The target is a DUF1878 family protein from Bacillaceae.

Target sequence: MILNLQRTETAVLLLHMSMMRKNARNVFKANYGRNDYKEVLNSFDEVKIELENVVENSSEDEPEEAHIFHFNINEIDMIISFLNAYIPKLQDTLKRSGEIVDEDWKQIQCLKVIQDKANRMKGVQGVV

Starting minibinder sequence: MDIVKIMANFARLVEKAEKEVIEILKKEGEEKLLSYAEKILNDPEFSILFYSKMFLKVVRQGKVNGSVEELVDWFLEYLKEELKES

Here is the predicted structure of the unmutated complex.
Amino acid sequence: MILNLQRTETAVLLLHMSMMRKNARNVFKANYGRNDYKEVLNSFDEVKIELENVVENSSEDEPEEAHIFHFNINEIDMIISFLNAYIPKLQDTLKRSGEIVDEDWKQIQCLKVIQDKANRMKGVQGVV
Amino acid sequence: MDIVKIMANFARLVEKAEKEVIEILKKEGEEKLLSYAEKILNDPEFSILFYSKMFLKVVRQGKVNGSVEELVDWFLEYLKEELKES
Repeated sequence: MILNLQRTETAVLLLHMSMMRKNARNVFKANYGRNDYKEVLNSFDEVKIELENVVENSSEDEPEEAHIFHFNINEIDMIISFLNAYIPKLQDTLKRSGEIVDEDWKQIQCLKVIQDKANRMKGVQGVV
Repeated sequence: MDIVKIMANFARLVEKAEKEVIEILKKEGEEKLLSYAEKILNDPEFSILFYSKMFLKVVRQGKVNGSVEELVDWFLEYLKEELKES
């Protein structure tokens, strides 16, 4: 399956997956059980590695450059599951803190765009 | 300043820095700080608040953190400041 992310979207997804990895592992244990969560966590880590490689090799001269990611259905499902749970919690937590700033809103908007892209890709590839 | 590189560097080092912070606090017997750090790392709401503030500090400094040791120092400083204010 193909996911097209701009340079900034790639970095935002990488950042939030990295910051929240321990919390994601706990959610995977709860949702997939102790026998299956390790495979989902491996998919999470493989996505992070690919995102990191692309960002590190990307050019500062092309900040809006689109990058093509080839993810399997399990990786796309994991990204959707992570963002579905994370985006509302991120937004609600920051809003309740009273300290949400413009950078936070930019990152939340990026995550929503990534979520929409992943949902549309899954709808095209796997479900009619 | 290239915020994409700041994000990538922070993302690359954060998990190692988390482990080193926990190891340092255990070695030094800092039980209150250790308990608070583990709460932050295991509670998604506290994790969000902590990392959002930490990342904004990195951005405001205008420097990409180049080492795990620097990030560990910022984690420890942040934990101490937050504990004082609670």

All structures and outcomes here are computed predictions, and none comes from an assay.

The A11L + S52L candidate is built from the starting design, the first baseline, and is predicted to be by far the weaker binder. In binder helix 1, leucine 11 extends alanine's contact with target L14 to L15 and S18. In helix 3, leucine 52 settles against target L90 and L94, where serine only grazes L94 and D104. However, binder E15 loses its salt bridge to target K48, and binder V4 and E45 lose some packing. The added bulk may shift how the helices sit.

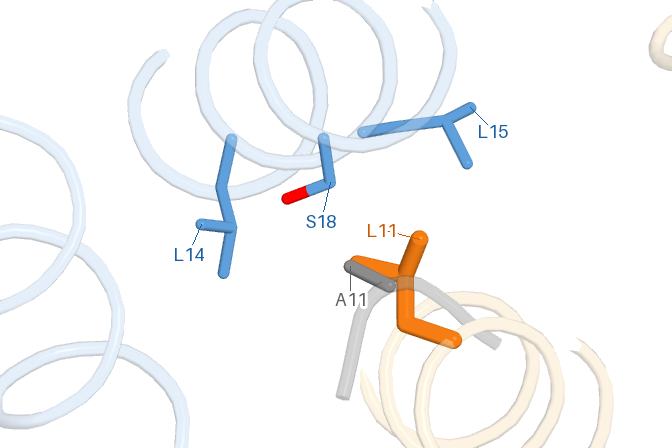
Binder A11L beside target L14, L15 and S18, with the old side chain in gray, the new one in orange and target residues in blue. Throughout, dashed lines are the polar contacts of just the one model drawn; some don't hold up in repeat predictions, and the text doesn't count them.

The A8L + Q61E candidate is predicted to be about as good a binder as the baseline. Leucine 8 in helix 1 lies against target E52, V55 and E56, whereas alanine only brushes L14 and V55. Binder position 61 in helix 3 has no lasting target contact in either form. The extra packing brings no evident net benefit, and neither substitution is kept.

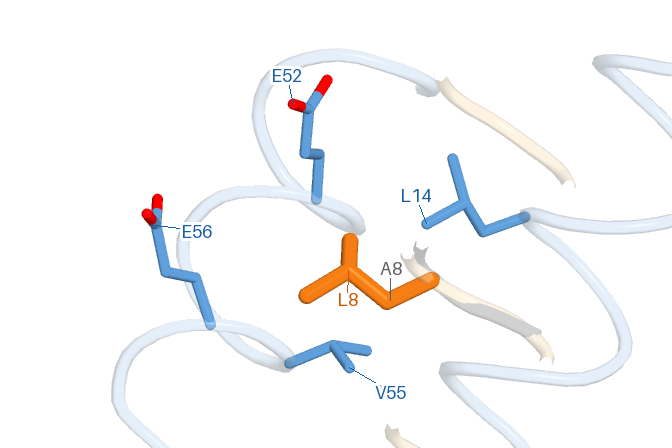
Binder A8L with target L14, E52, V55 and E56.

V4H + Y51L pushes predicted binding sharply downward. In the baseline, binder V4 in helix 1 nestles among target R7, T8 and A11, while binder Y51 in helix 3 rests on target M19. The candidate cannot be placed reliably on the target, so its contacts are unknown. Histidine may be too large and polar for the valine site, or leucine may be a poor replacement for an aromatic ring against methionine.

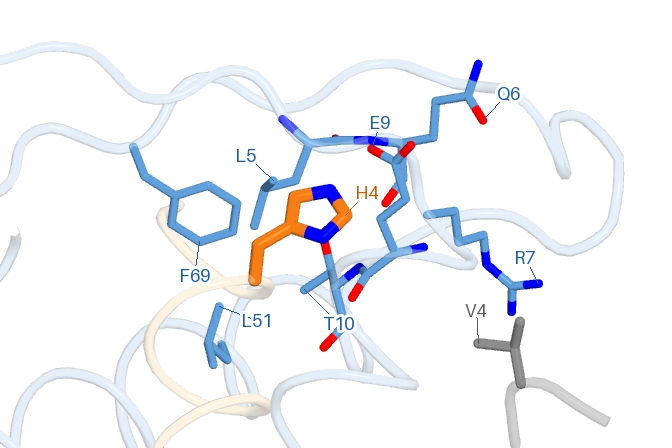
Binder V4H laid onto the baseline's pose, with target L5, Q6, R7, E9, T10, L51 and F69.

P44D + K53N is strongly unfavorable for modelled binding. Aspartate 44, early in binder helix 3, keeps proline's contacts with target N23 and K89, adding a hydrogen bond to the former and a salt bridge to the latter. Farther along, asparagine 53 gives up lysine's salt bridge to target E99. Losing that pairing, or proline's backbone rigidity, may outweigh the new polar contacts.

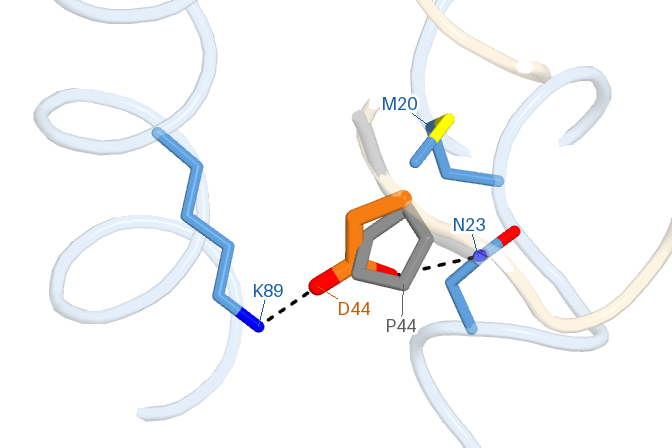
Binder P44D with target M20, N23 and K89.

For D2S + E45M, the predicted outcome is a loss of affinity. Serine 2, in the binder's opening loop, still touches target E60 and removes the like-charge clash with it, but forfeits the salt bridge to target R7. Methionine 45 in helix 3 stays against target T93 but cannot pair with R96 as glutamate does. Acidic partners for these target arginines seem useful, although their separate contributions are unresolved.

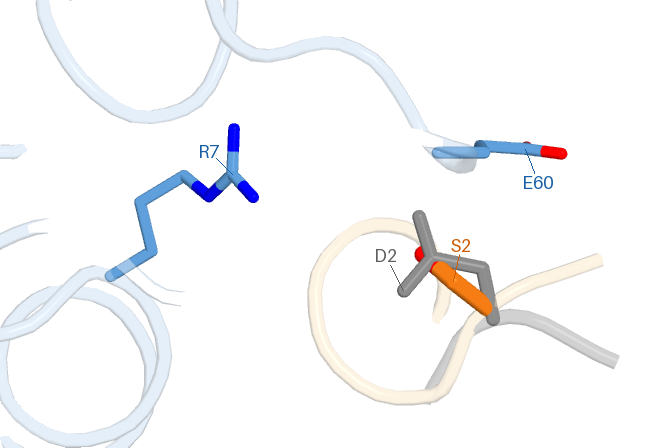
Binder D2S with target R7 and E60.

The substitution set E45W + I48R underperforms the baseline by a wide margin in the prediction. Binder I48 in helix 3 sits in a largely hydrophobic pocket formed by target M20, Y86, K89, L90, T93 and L94, of which arginine retains only Y86 and L90. Tryptophan 45 leans on target K89, abandoning T93 and the salt bridge to R96. A charge in the pocket is a plausible cause, perhaps compounded by the lost bridge.

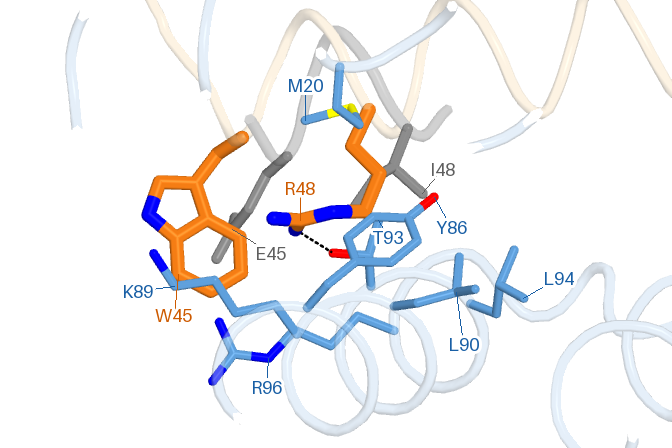
Binder I48R and E45W with target M20, Y86, K89, L90, T93, L94 and R96.

Built from the same baseline, D2F + E15D is expected to be the weaker binder. Phenylalanine 2 hardly reaches target E60 and has no charge to offer R7. Aspartate 15 in helix 1 preserves the salt bridge to target K48 despite its shorter reach. The missing R7 pairing is the more visible explanation, though a cost from shortening binder E15 cannot be excluded.

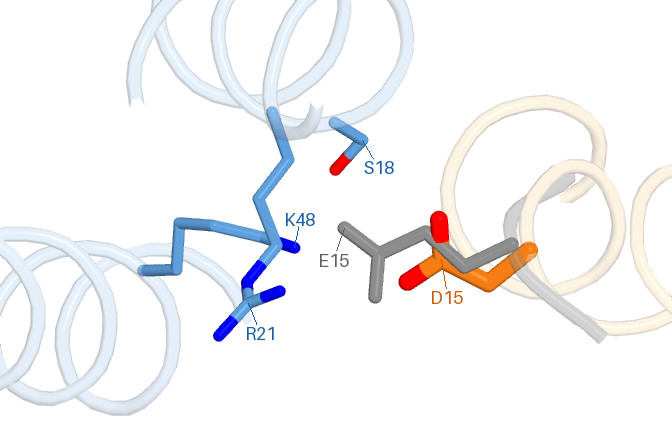
Binder E15D with target S18, R21 and K48.

The A11R + L56V candidate is modelled as a much worse binder than the baseline. Arginine 11 keeps target L14, reaches S18 and M19, and forms a salt bridge with E52. Valine 56 in helix 3 retains leucine's contacts with target V101 and E103, and binder R60 gains a bridge to E103. Yet binder E15 again loses target K48, as it does in the A11L candidate, which suggests that a large residue at binder position 11 disturbs its neighbors.

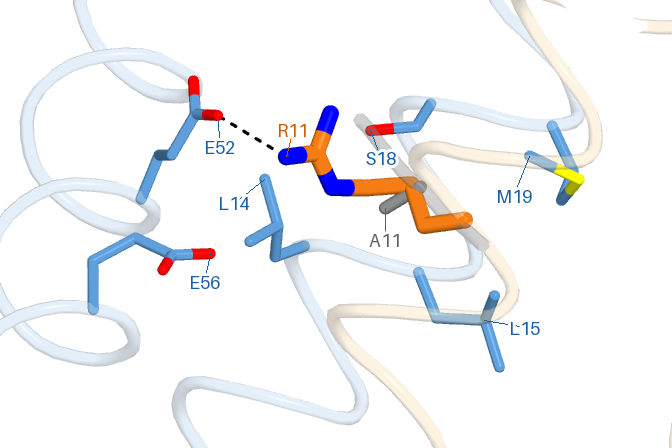
Binder A11R with target L14, L15, S18, M19, E52 and E56.

A8P + P44V drives computed binding steeply downward. Proline 8 touches target V55, and valine 44 keeps the contacts with target N23 and K89. The main loss appears at binder D2, which parts from target R7 and E60. Proline within helix 1 may distort it and displace the opening loop, while removing proline from the start of helix 3 could carry its own cost.

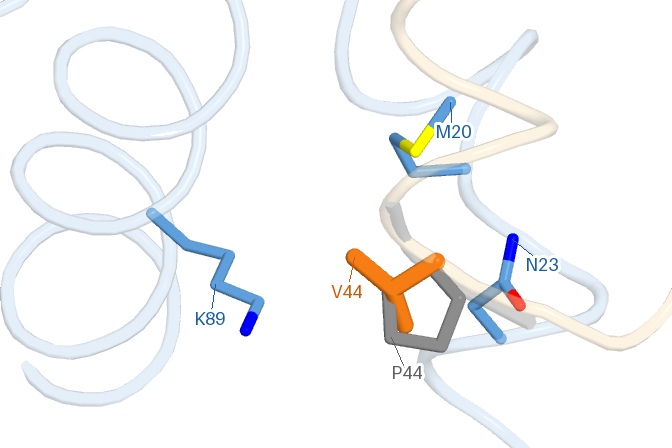
Binder P44V with target M20, N23 and K89.

A8W + F55Y is favorable for predicted binding. Where alanine makes only glancing contact, tryptophan 8 covers target E52, V55 and E56 and hydrogen-bonds to the E52 backbone. Tyrosine 55 in helix 3 keeps phenylalanine's contact with target L15 and adds hydrogen bonds to E103 and Q107. Binder E15 also gains a salt bridge to target R21. Both new rings combine packing with a polar group, which plausibly suits these mixed surfaces, but neither can be credited alone. Both enter the new baseline.

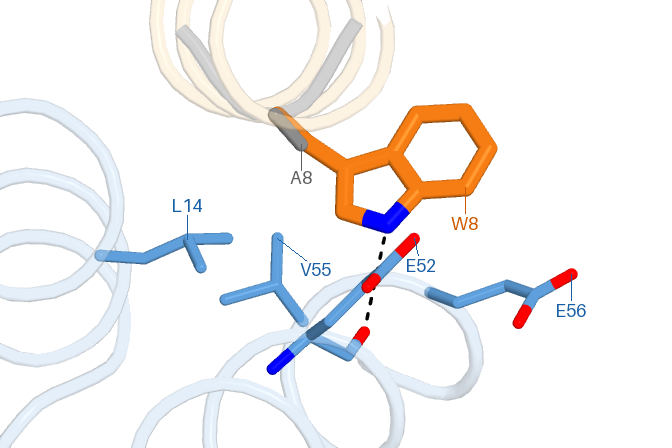
Binder A8W with target L14, E52, V55 and E56.

For L41F + Y51D, the prediction is a large loss of affinity. In the baseline, binder L41 in helix 2 hydrogen-bonds through its backbone to target N23, and binder Y51 covers target M19. No dependable bound arrangement emerges for the candidate. Replacing a ring with a short acid beside methionine is a likely liability, consistent with the Y51L candidate, but phenylalanine 41 may contribute too.

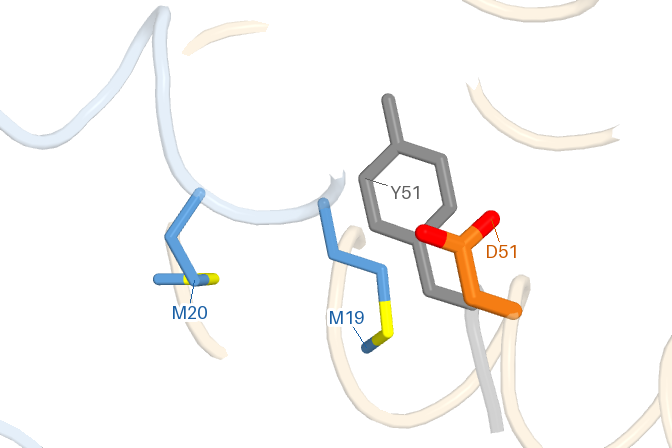
Binder Y51D with target M19 and M20.

The substitution set E15L + E38R falls far short of the baseline in predicted binding. Leucine 15 touches target S18 but surrenders glutamate's salt bridges to R21 and K48. In helix 2, arginine 38 reverses the charge that pairs with target K22 and finds no stable partner. Contacts also shift around binder V4, M7 and W8. This basic part of the target appears to prefer acids opposite it.

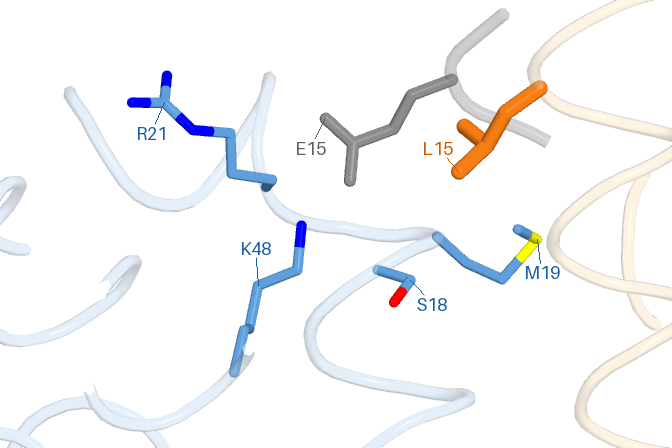
Binder E15L with target S18, M19, R21 and K48.

W8L + L56Q yields a binder predicted to be neither clearly stronger nor weaker than the baseline. Leucine 8 still covers target E52, V55 and E56, without tryptophan's hydrogen bond. Glutamine 56 only skims target V101 and D104, in place of leucine's packing against V101 and E103. Binder R12 gains a salt bridge to target E56, while binder E38 and N42 lose contacts. Both positions seem tolerant, unless opposing effects cancel. The baseline keeps W8 and L56.

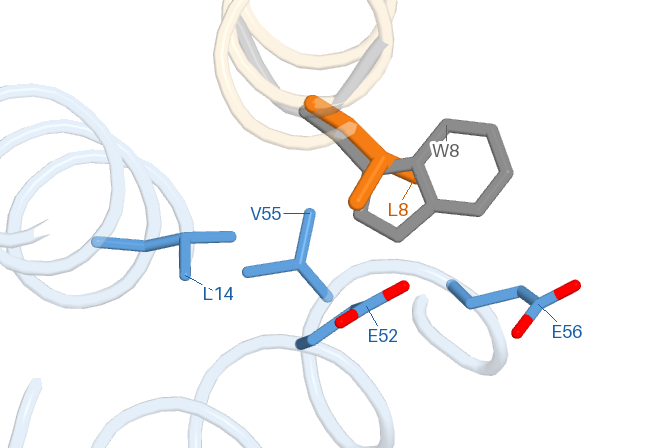
Binder W8L with target L14, E52, V55 and E56.

Against this target, I48T + Y51T is computed to be a far worse binder than the baseline. It puts small polar side chains where binder I48 fills the pocket around target Y86, L90 and L94 and binder Y51 meets target M19. The candidate's placement is too uncertain to assign contacts. Stripping hydrophobic surface from adjacent turns of helix 3 probably undermines a central anchor.

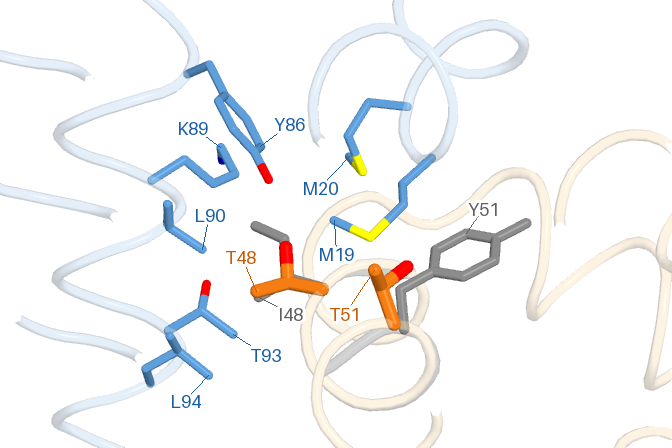
Binder I48T and Y51T laid onto the baseline's pose, with target M19, M20, Y86, K89, L90, T93 and L94.

E15S + Y55V sends predicted binding far downward. Serine lacks the charge with which binder E15 engages target R21 and K48. Valine lacks both the ring that binder Y55 sets against target L15 and the hydroxyl that bonds to E103 and Q107. With no trustworthy model of this complex, the loss of those interactions is inferred from chemistry, and either substitution could dominate.

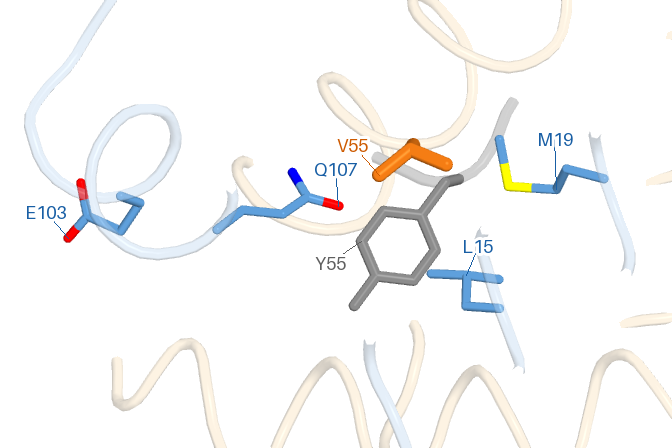
Binder Y55V with target L15, M19, E103 and Q107.

V4I + E38A is unfavorable for modelled binding. Isoleucine 4 keeps valine's contacts with target R7, T8 and A11 and also reaches P63. Alanine 38 drops the salt bridge to target K22, and binder Y55 loses its hydrogen bond to target E103. These polar losses may outweigh the added packing, in line with the E38R candidate.

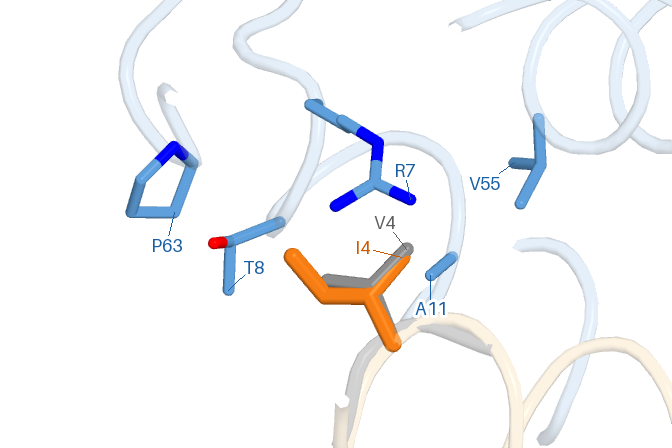
Binder V4I with target R7, T8, A11, V55 and P63.

For K5Q + I48S, the expected outcome is a severe loss of affinity. Binder K5 in helix 1 hydrogen-bonds to the backbone of target V55 and E56, though it lies near the like-charged R7. Glutamine would remove that repulsion, but serine 48 seems too small and polar to fill isoleucine's pocket. The candidate has no reliable docked position, so this reading rests on chemistry and on the other I48 candidates.

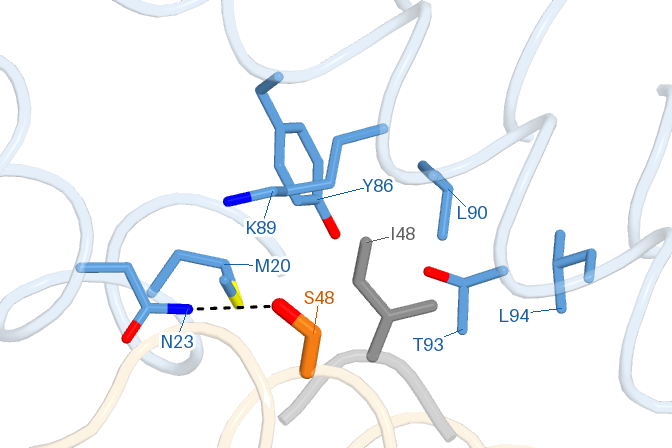
Binder I48S with target M20, N23, Y86, K89, L90, T93 and L94.

The substitution set S52T + F75S outperforms the baseline in predicted binding. Threonine 52 exchanges the hydrogen bond that serine makes to target D104 in this baseline for packing against L94. Binder position 75 in helix 4 has no persistent target contact before or after. Threonine's extra methyl group may fit where the bulkier leucine does not, although an indirect effect of F75S remains possible. Both substitutions are carried forward.

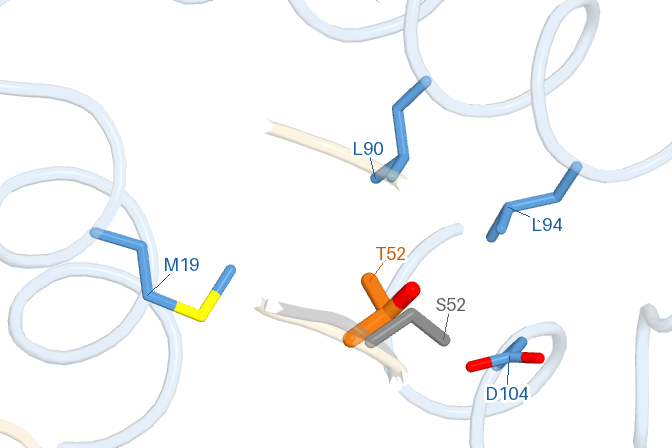
Binder S52T with target M19, L90, L94 and D104.

The S47F + Y55F candidate, built from this updated baseline, is predicted to be much the weaker binder. Phenylalanine 47 in helix 3 keeps target M20 and adds M19, but loses serine's hydrogen bond to N23. Phenylalanine 55 stays on target L15 without the bonds to E103 and Q107. Binder K5 and W8 also lose hydrogen bonds to the target backbone. The hydroxyls at binder positions 47 and 55, one or both, appear to matter more than the added hydrophobic contact.

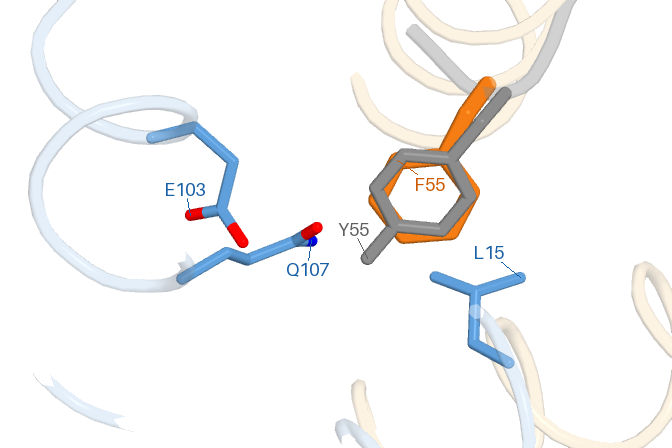
Binder Y55F with target L15, E103 and Q107.

The best design overall carries A8W + S52T + F55Y + F75S. It is predicted to bind better than the starting design, and its interface is modelled with confidence.

Final sequence: MDIVKIMWNFARLVEKAEKEVIEILKKEGEEKLLSYAEKILNDPEFSILFYTKMYLKVVRQGKVNGSVEELVDWSLEYLKEELKES

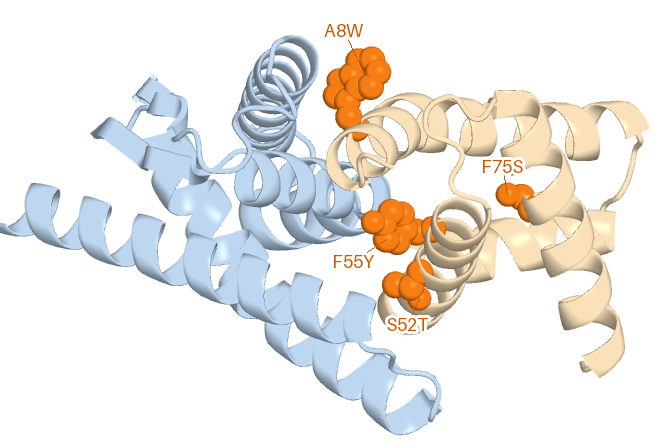
The whole final complex, with the target in pale blue, the binder in pale orange and the side chains that differ from the start as orange spheres.

The predictions favor a hydrophobic center on binder helices 1 and 3, bordered by matched charges and hydrogen bonds. Because every candidate changes a pair of residues, preferences at single positions are inferences. The most consistent are isoleucine at binder position 48, in the pocket around target M20, Y86, L90 and L94, and tyrosine at 51, against target M19. Every candidate replacing either fares far worse. Binder M7, F10 and V14 extend this center along the target helix bearing L15 and M19, but alternatives there are untested.

Around the center, the predictions favor binder tyrosine 55 for its bonds to target E103 and Q107, serine 47 facing target N23, and a compact threonine 52 against target L94. Acids suit binder positions 2, 15, 38 and 45, which face target R7, R21 with K48, K22, and K89 with R96, respectively. Lysine suits binder position 53, opposite target E99. Binder position 8 accepts tryptophan or leucine over target V55, and position 56 appears to allow some variation.

The predictions argue against charged or small polar residues at binder positions 48 and 51, bulky replacements for alanine 11, and proline at 8. They give no support to replacing binder V4 or P44. They also repeatedly disfavor candidates that gain packing at the expense of an existing salt bridge, so added bulk looks most promising where it leaves the surrounding charge pairs intact.